The target is an Imm8 family immunity protein from Bacillaceae, and the binder is an antibody Fv.

Target sequence: MSLEIKDYDASGFLEIEELHNLKYEGDIEFHFYLTLTIGNKGTDSGDLFSILVMTPMANQDYSINKHEKHYLIKYGDNWETIYNSLSEIVKSCSADSWAESVRKLSKHFRWEYEGIR

Starting binder, heavy chain then light chain: VH: EVQLQESGPSLVKPSQTLSLTCSVTGDSITRSWYSWIRKFPGNKLEYMGYITKSGTTGYHPSLKSRISITRDTSKNQYYLQLNSVTTEDTATYYCARGGGYYWGQGTSVTVSS VL: DIVLTQSPATLSVTPGDSVSLSCRASQSSILMLHWYQQKSHESPRLLIKYANKLLSGIPSRFSGSGSGTDFTLSINSVETEDFGMYFCQQQDYFRYTFGGGTKLEIK

Backbone model:
Amino acid sequence: MSLEIKDYDASGFLEIEELHNLKYEGDIEFHFYLTLTIGNKGTDSGDLFSILVMTPMANQDYSINKHEKHYLIKYGDNWETIYNSLSEIVKSCSADSWAESVRKLSKHFRWEYEGIR
Amino acid sequence: EVQLQESGPSLVKPSQTLSLTCSVTGDSITRSWYSWIRKFPGNKLEYMGYITKSGTTGYHPSLKSRISITRDTSKNQYYLQLNSVTTEDTATYYCARGGGYYWGQGTSVTVSS
Amino acid sequence: DIVLTQSPATLSVTPGDSVSLSCRASQSSILMLHWYQQKSHESPRLLIKYANKLLSGIPSRFSGSGSGTDFTLSINSVETEDFGMYFCQQQDYFRYTFGGGTKLEIK
Repeated sequence: MSLEIKDYDASGFLEIEELHNLKYEGDIEFHFYLTLTIGNKGTDSGDLFSILVMTPMANQDYSINKHEKHYLIKYGDNWETIYNSLSEIVKSCSADSWAESVRKLSKHFRWEYEGIR
Repeated sequence: EVQLQESGPSLVKPSQTLSLTCSVTGDSITRSWYSWIRKFPGNKLEYMGYITKSGTTGYHPSLKSRISITRDTSKNQYYLQLNSVTTEDTATYYCARGGGYYWGQGTSVTVSS
Repeated sequence: DIVLTQSPATLSVTPGDSVSLSCRASQSSILMLHWYQQKSHESPRLLIKYANKLLSGIPSRFSGSGSGTDFTLSINSVETEDFGMYFCQQQDYFRYTFGGGTKLEIK
């Protein structure tokens, strides 16, 4: 399979414009859930996967209490660089079957059907 | 500016299906997540579920067996269907953008014989 | 299965008082907590997102703080228009839960 991101959203509490204008310059603290529709290239379908996008300070404060699937924001990141980094992770999870691809994806993201199928 | 308006019956009999419509103006429903939230007597809020930009749905676990959220993108509307209602489903029902960024005016639904 | 406990259930104050409303999560939260106001006969209105980010158009007398399990909504110098219900909301990936609410009422 050749995986790709079909669509994305910040779960409705970060407007799409706010997401696209995001820039990390090292002096602010933020985090949000990002939801991705991920599927095989050439199809219109995909499953939902979620990831916590967070600054280093937020990660340091909260990682002790719960293992969260997350993307750690780097100095100078904006939406384009974050999207490209996530897209490379998604592509690296491509396997021969959807089931195997999901097992790889689930190491990085919370799958909407995690623990059910 | 995004505006949401609920419509549907104000009275439904037990065991019947509650069907509500949310009409959205000021933006396309394919540009964000949209949700249904209800407020019970006594001011308790419950997040019922959502429909994403791509049309994928997610539901509160306690409702999963009897809830359905659908949409018609050509009408810019999305819908709530709640099957097998009981008096415990009496509430004010809201449609909302995202997890609660903007809210409709709400519609009161009573489940009674 | 995150439970949000809001306290107090009712807070009676005089206009001009400063107040703090508590929301406590049953599990540690990473600032995915939002605050809503609902006045009589109105729909809920989002005040604060991500624990401490005040929405545009909300008066600066409102502020949010906290992390982990303990979150606070503060109102400096309550005005008569501020009376009503206040709810916190938690997001945990694909799940959203609300607190039981705090009623802010005139003494």

Structures and outcomes here are all computed: a structure prediction model's interface score, not a lab assay, ranks each variant. Binder residues carry the prefix H: or L:, target residues have none, and numbering simply runs along each chain.

## Trial 1: L:L31Q

L:Leu31 sits in CDR-L1. Its backbone hydrogen-bonds to His31, and its side chain packs against His31 and Tyr62. The change swaps a greasy side chain for a polar one of similar length.

The variant ranks far worse, so the parent stays. The model cannot place Gln31 with confidence, which leaves no contacts to explain so large a drop.

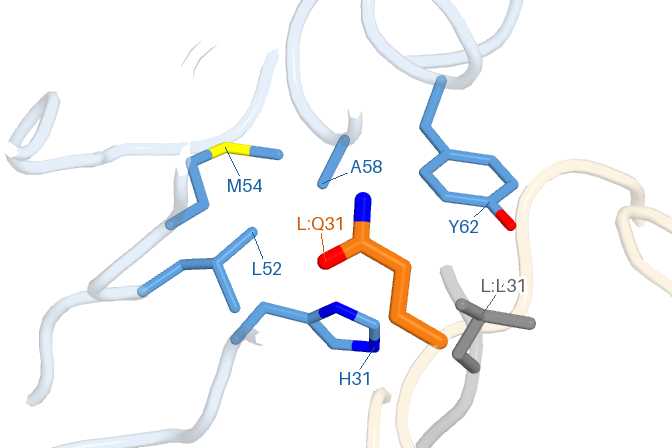
Close-up of L:L31Q laid onto the earlier design's pose, with the old side chain in gray, the new one in orange and target residues His31, Leu52, Met54, Ala58 and Tyr62 in blue. Only one of the repeated predictions is pictured each time, with dashes for its possible hydrogen bonds; the description keeps to bonds found in a majority of the models.

## Trial 2: H:G98T, L:S28L and L:Q91F

H:Gly98, in CDR-H3, only grazes Gly12. L:Ser28, in CDR-L1, has no steady contact. L:Gln91, in CDR-L3, hydrogen-bonds to Ser11 and packs on Tyr33.

Together the changes are predicted to impair binding, and the parent is kept. Thr98 gains a hydrogen bond to Asp9 and Phe91 packs on Ser11, Phe13 and Tyr33, while Leu28 still touches nothing steadily. But the pose shifts, and H:Tyr101 and L:Leu46 both lose Phe13. One likely cost is that phenylalanine cannot replace glutamine's hydrogen bond to Ser11, though the three changes can't be separated.

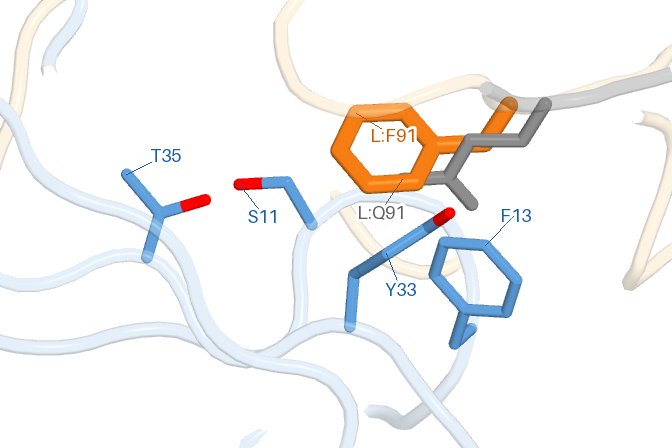
Close-up of L:Q91F with target residues Ser11, Phe13, Tyr33 and Thr35.

## Trial 3: L:S29I

L:Ser29 lies in CDR-L1 at the rim of the interface, within slight reach of Tyr62. Isoleucine is larger and greasy.

This variant ranks better and becomes the new parent. Curiously, Ile29 makes no steady contact with the target, and H:Lys53 even loses its packing on Asp9. The contacts do not explain the gain.

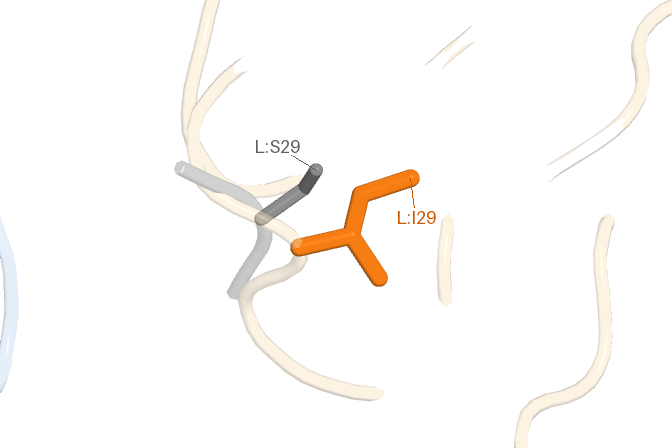
Close-up of L:S29I, with no target residue close enough to be drawn.

## Trial 4: H:G99P and L:D92K

H:Gly99, in CDR-H3, lightly touches Gly12 and Phe13. L:Asp92, in CDR-L3, has a similarly faint contact with Tyr33. The second change reverses a charge.

The pair ranks worse and is dropped. Lys92 packs on Tyr33 and forms a salt bridge with Glu68, but it also brings a positive charge close to Arg110. Pro99 finds no steady contact. The pose shifts, and H:Lys53 loses its salt bridge with Asp7. Repulsion from Arg110 may offset what Lys92 gains from Glu68.

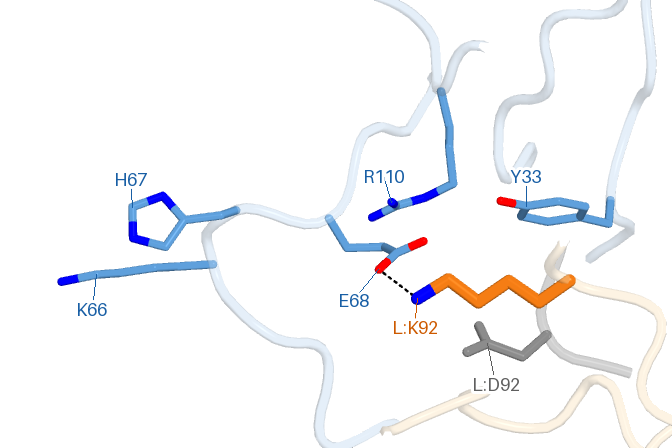
Close-up of L:D92K with target residues Tyr33, Lys66, His67, Glu68 and Arg110.

## Trial 5: H:T52I, H:T57G and L:Y93R

Two of these positions are in CDR-H2: H:Thr52 packs on Leu48, and H:Thr57 just reaches Glu112. L:Tyr93, in CDR-L3, packs on Tyr33, Ser50 and Arg110.

The combination is predicted to be highly damaging, and the parent stands. Ile52 keeps Leu48, while Gly57 touches nothing steadily. Arg93 gains a salt bridge with Glu68 and still packs on Arg110, despite the like charge, but loses Tyr33 and Ser50. The missing aromatic ring at 93 probably hurts, though the trial does not isolate it.

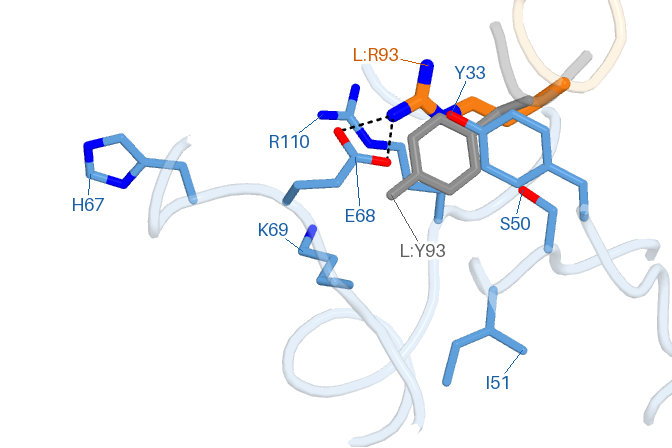
Close-up of L:Y93R with target residues Tyr33, Ser50, Ile51, His67, Glu68, Lys69 and Arg110.

## Trial 6: H:Y101E, L:L31R and L:M32I

H:Tyr101, in CDR-H3, packs on Phe13 and Glu15. In CDR-L1, L:Leu31 pairs its backbone with His31 and packs on it, while L:Met32 packs on His31, Phe32 and Tyr33.

The variant ranks far worse and is set aside. None of the three new side chains is placed confidently. Glu101 would put a negative charge where the tyrosine met Glu15, a plausible source of repulsion, but no single change can be blamed.

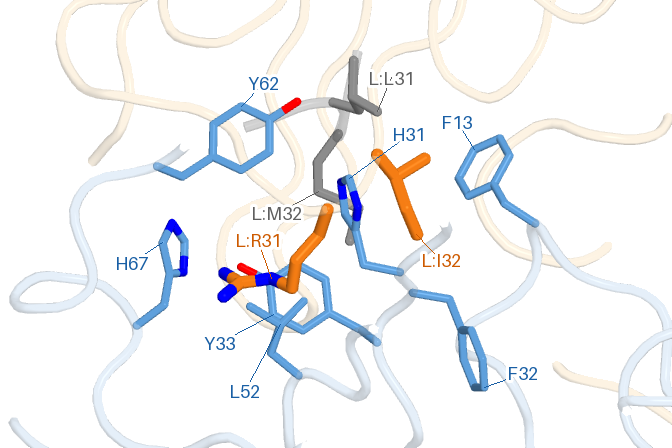
Close-up of L:L31R and L:M32I laid onto the earlier design's pose, with target residues Phe13, His31, Phe32, Tyr33, Leu52, Tyr62 and His67.

## Trial 7: H:G99I, L:L31H and L:Y93D

H:Gly99 again offers only light contact with Gly12 and Phe13. L:Leu31 holds His31 through its backbone and side chain, and L:Tyr93 covers Tyr33, Ser50 and Arg110.

Binding is predicted to be much worse, so nothing carries forward. L:His31 does well locally, hydrogen-bonding to the target's His31 and packing on it and Tyr62. Ile99 has no steady contact, and Asp93 scarcely reaches Arg110. The short aspartate probably cannot replace the broad tyrosine ring, even beside a positive charge.

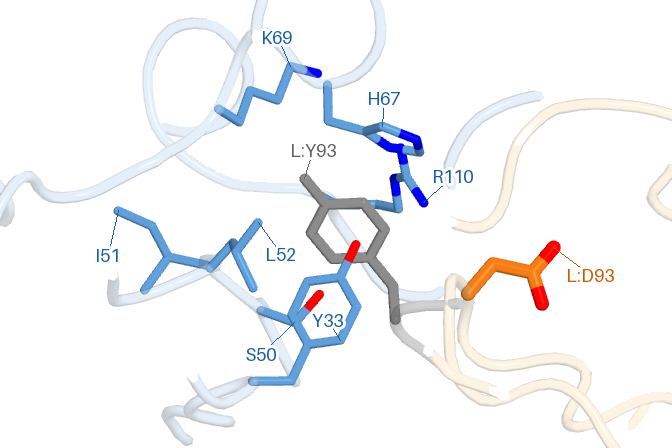
Close-up of L:Y93D with target residues Tyr33, Ser50, Ile51, Leu52, His67, Lys69 and Arg110.

## Trial 8: L:Q91D

In the current parent, L:Gln91 packs on Tyr33 from CDR-L3. Aspartate is a little shorter and carries a negative charge.

Alone, this change ranks worse, and the parent is unchanged. Asp91 still packs on Tyr33, but nearby contacts thin out: L:Ile30 loses Leu52, and L:Phe94 loses Phe49 and Glu112. A likely reason is that a charge with no positive partner suits this aromatic spot less than a neutral amide.

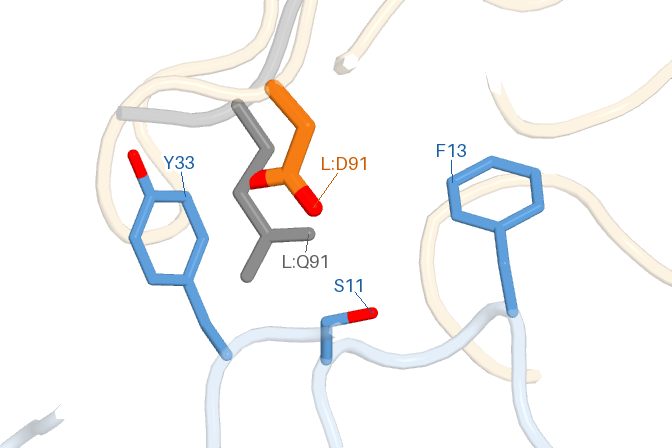
Close-up of L:Q91D with target residues Ser11, Phe13 and Tyr33.

## Trial 9: H:W33Y and H:G99R

H:Trp33, in CDR-H1, packs on Ser11. H:Gly99 sits lightly against Gly12 and Phe13. One change trims an aromatic side chain, and the other puts a long, charged one in place of glycine.

The pair ranks far worse, leaving the parent in place. Neither new residue has a trustworthy position. Arginine's bulk may be hard to fit where glycine sat close to the target, but the loss of tryptophan could matter as much.

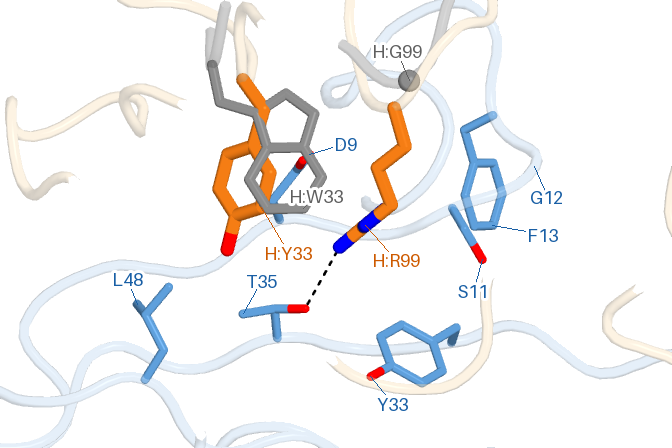
Close-up of H:W33Y and H:G99R with target residues Asp9, Ser11, Gly12, Phe13, Tyr33, Thr35 and Leu48.

## Trial 10: H:T56L, H:R97E and L:Y93E

H:Thr56, in CDR-H2, packs on Leu48. H:Arg97, in CDR-H3, forms a salt bridge with Glu15. L:Tyr93 packs on Tyr33, Ser50 and Arg110.

These changes are together predicted to be severely damaging, and the parent holds. No new side chain is placed with confidence. Replacing Arg97 with glutamate would turn attraction to Glu15 into repulsion, a likely part of the loss, but the trial cannot apportion it.

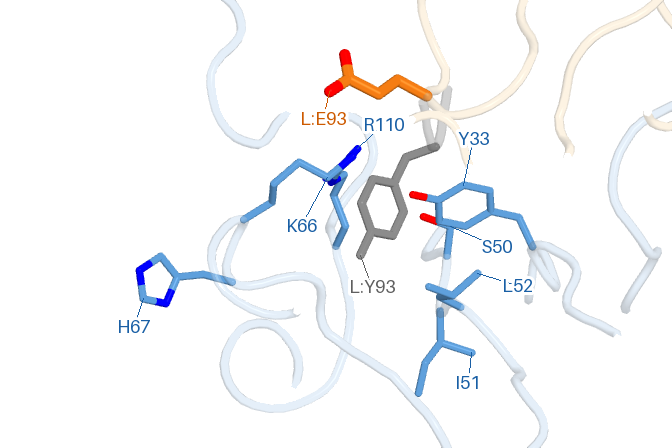
Close-up of L:Y93E with target residues Tyr33, Ser50, Ile51, Leu52, Lys66, His67 and Arg110.

## Trial 11: H:T56D, H:Y101L and L:S28R

H:Thr56 rests on Leu48, H:Tyr101 packs on Phe13 and Glu15, and L:Ser28 comes only marginally near Tyr62.

The result ranks far worse, and the parent remains. Again the model gives no reliable placement for the new residues. Asp56 would set a charge against greasy Leu48, a probable mismatch, while Leu101 gives up an aromatic ring. Which one dominates is unknown.

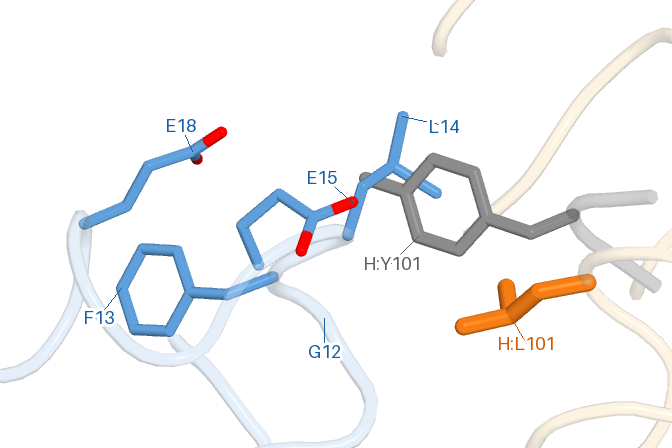
Close-up of H:Y101L with target residues Gly12, Phe13, Leu14, Glu15 and Glu18.

## Trial 12: H:G58Y and L:L31Q

H:Gly58, in CDR-H2, has no steady contact with the target. L:Leu31 has its backbone hydrogen bond to His31 and packs on the same residue.

The pair is predicted to be advantageous and becomes the new parent. Tyr58 packs on Leu48. Gln31 keeps its packing on His31 but loses the backbone bond. Elsewhere, L:Gln91 hydrogen-bonds to Ser11, L:Tyr93 reaches Lys69 and L:Phe94 reaches Trp111. The aromatic surface added by Tyr58 is a reasonable explanation, though the two changes are not separated.

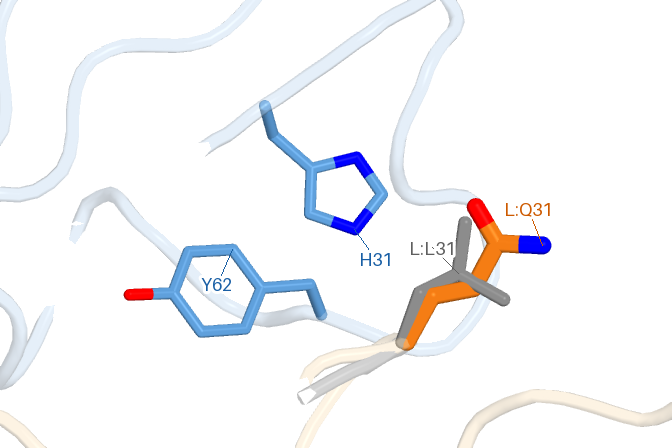
Close-up of L:L31Q with target residues His31 and Tyr62.

## Trial 13: H:S54I and L:Q31R

H:Ser54, in CDR-H2, packs on Asp7 and hydrogen-bonds to it through both backbone and side chain. L:Gln31 packs on His31.

This variant ranks about level with the parent, which is retained. Ile54 trades the hydrogen bonds for packing on Lys6, Asp7 and Thr37. Arg31 packs on His31 and Tyr62, with a backbone hydrogen bond to the first and another hydrogen bond to the second. Meanwhile H:Tyr101 loses a hydrogen bond to Glu18. Gains and losses may roughly cancel.

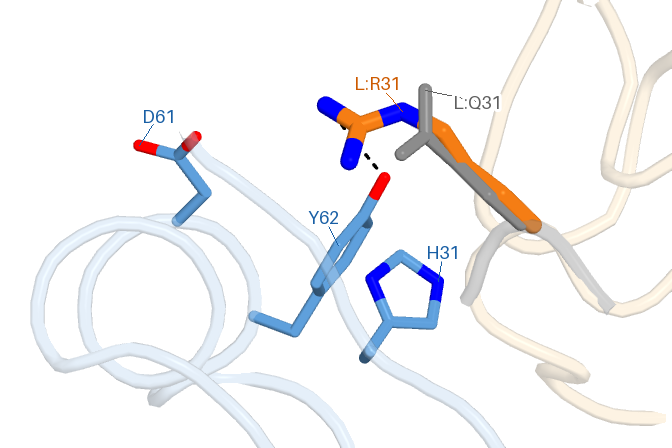
Close-up of L:Q31R with target residues His31, Asp61 and Tyr62.

## Trial 14: L:F94M

L:Phe94, in CDR-L3, packs on Thr35, Leu48, Phe49, Ser50, Arg110, Trp111 and Glu112. Methionine is also greasy, but flexible and without a ring.

This single change is predicted to impair binding badly, so it is rejected. Met94 has no steady contact, and the pose shifts: H:Tyr50 loses Leu48 and H:Lys53 loses its packing on Asp7. Greasiness alone seems insufficient here; the flat aromatic ring probably matters.

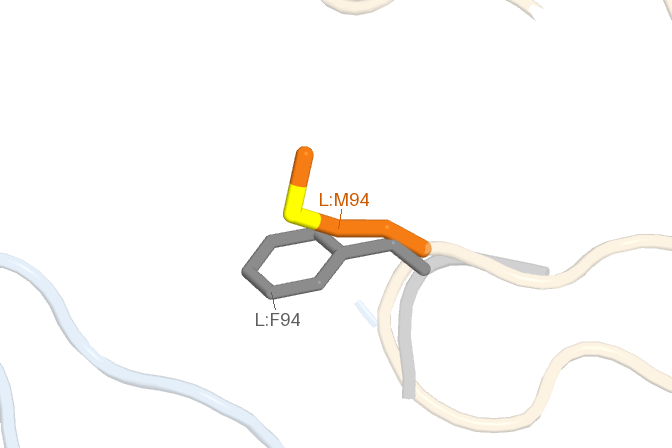
Close-up of L:F94M with the old binder laid onto the new pose, and no target residue close enough to be drawn.

## Trial 15: H:W33N, H:G99K and L:S28D

H:Trp33 packs on Ser11, H:Gly99 shares a backbone-to-backbone hydrogen bond with Gly12, and L:Ser28 has no steady contact.

The trio ranks far worse, and the parent survives. No new side chain is confidently positioned. Small, polar asparagine cannot supply tryptophan's broad aromatic surface, which may contribute, but so may the bulky lysine at 99.

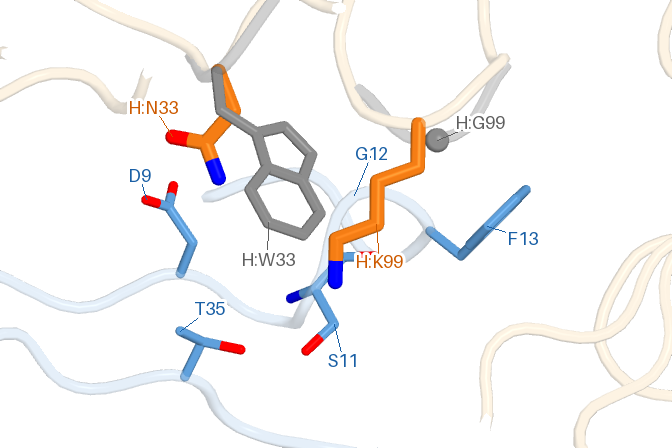
Close-up of H:G99K and H:W33N laid onto the earlier design's pose, with target residues Asp9, Ser11, Gly12, Phe13 and Thr35.

## Trial 16: H:G98N and L:F94P

H:Gly98 makes slight contact with Gly12. L:Phe94 still has its wide contact, from Thr35 and Leu48 through Ser50 to Glu112.

Binding is predicted to be far worse, and the parent stays. Asn98 packs on Gly12 and its side chain hydrogen-bonds to that residue's backbone. Pro94, however, touches nothing steadily, the pose shifts, and H:Tyr50 loses Leu48. The new hydrogen bond probably cannot make up for the lost aromatic packing.

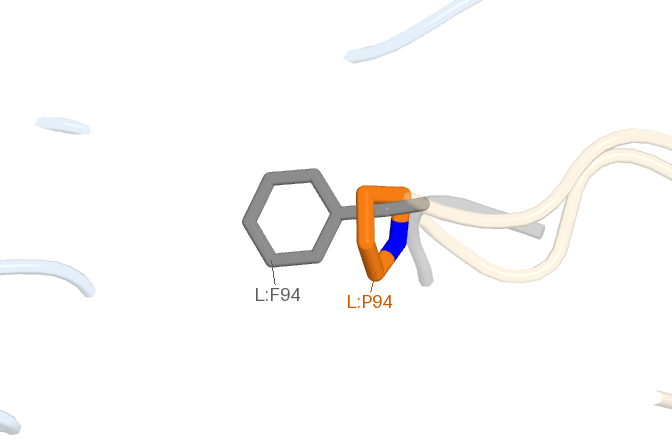
Close-up of L:F94P with the old binder laid onto the new pose, and no target residue close enough to be drawn.

## Trial 17: H:S54I, L:I30L and L:M32I

H:Ser54 packs on and hydrogen-bonds to Asp7. In CDR-L1, L:Ile30 packs on His31, Leu52 and Tyr62, and L:Met32 on His31, Phe32 and Tyr33.

The variant ranks better and is the new parent. Ile54 packs on Lys6, Asp7 and Thr37; Leu30 keeps His31 and Leu52; Ile32 keeps His31 and Tyr33. L:Tyr36 now packs on Phe13, and L:Tyr96 hydrogen-bonds to Ser11. Greasy side chains seem to suit these positions, but the trial does not show which change helps.

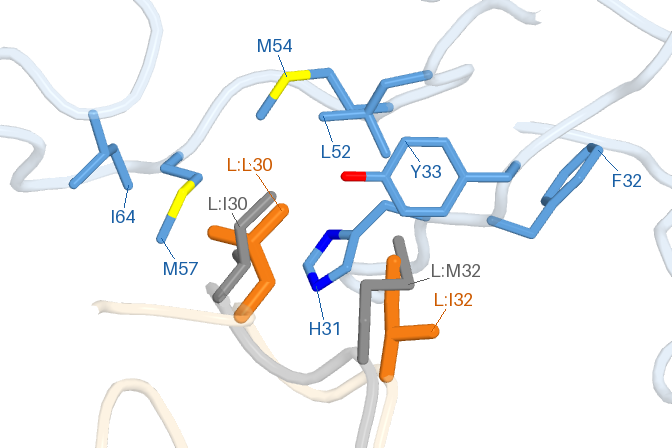
Close-up of L:I30L and L:M32I with target residues His31, Phe32, Tyr33, Leu52, Met54, Met57 and Ile64.

## What this target wants from a binder

The last variant is the overall best, and it ranks far better than the starting design.

Final binder, heavy chain then light chain: VH: EVQLQESGPSLVKPSQTLSLTCSVTGDSITRSWYSWIRKFPGNKLEYMGYITKIGTTYYHPSLKSRISITRDTSKNQYYLQLNSVTTEDTATYYCARGGGYYWGQGTSVTVSS VL: DIVLTQSPATLSVTPGDSVSLSCRASQSILQILHWYQQKSHESPRLLIKYANKLLSGIPSRFSGSGSGTDFTLSINSVETEDFGMYFCQQQDYFRYTFGGGTKLEIK

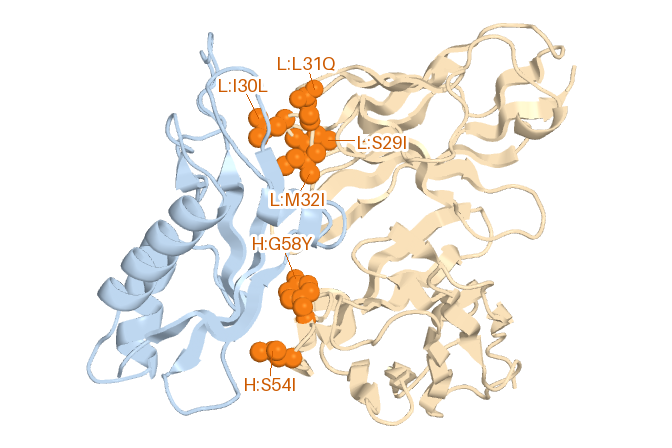
The whole final complex, with the target in pale blue, the binder in pale orange and the side chains that differ from the start as orange spheres.

The predictions favor aromatic residues at the center. L:Phe94 has the clearest case: methionine alone is very costly there, and proline fails in company. L:Tyr93, H:Tyr101 and H:Trp33 also look worth keeping, though their replacements were only tried alongside other changes. H:Tyr58 appears to be a useful addition, with the same doubt.

L:Gln91 suits a neutral, polar side chain that can reach Ser11; aspartate alone ranks worse. Around it, the target's acidic residues favor positive partners: H:Lys53 for Asp7, H:Arg97 for Glu15 and L:Lys49 for Glu18. The two lysines were never varied, so their value is inferred from contacts.

At the edges, greasy residues do well. L:Ile29 helps by itself, for no visible reason, while H:Ile54, L:Leu30 and L:Ile32 fit within a successful combination. L:31 depends on its surroundings: glutamine fails in the starting design, yet is part of a later gain.

The predictions advise against negative charge facing Glu15, extra positive charge near Arg110, and replacing H:Gly99, where proline, isoleucine, arginine and lysine all appear in losing combinations. A new hydrogen bond or salt bridge is poor compensation if it costs the aromatic packing.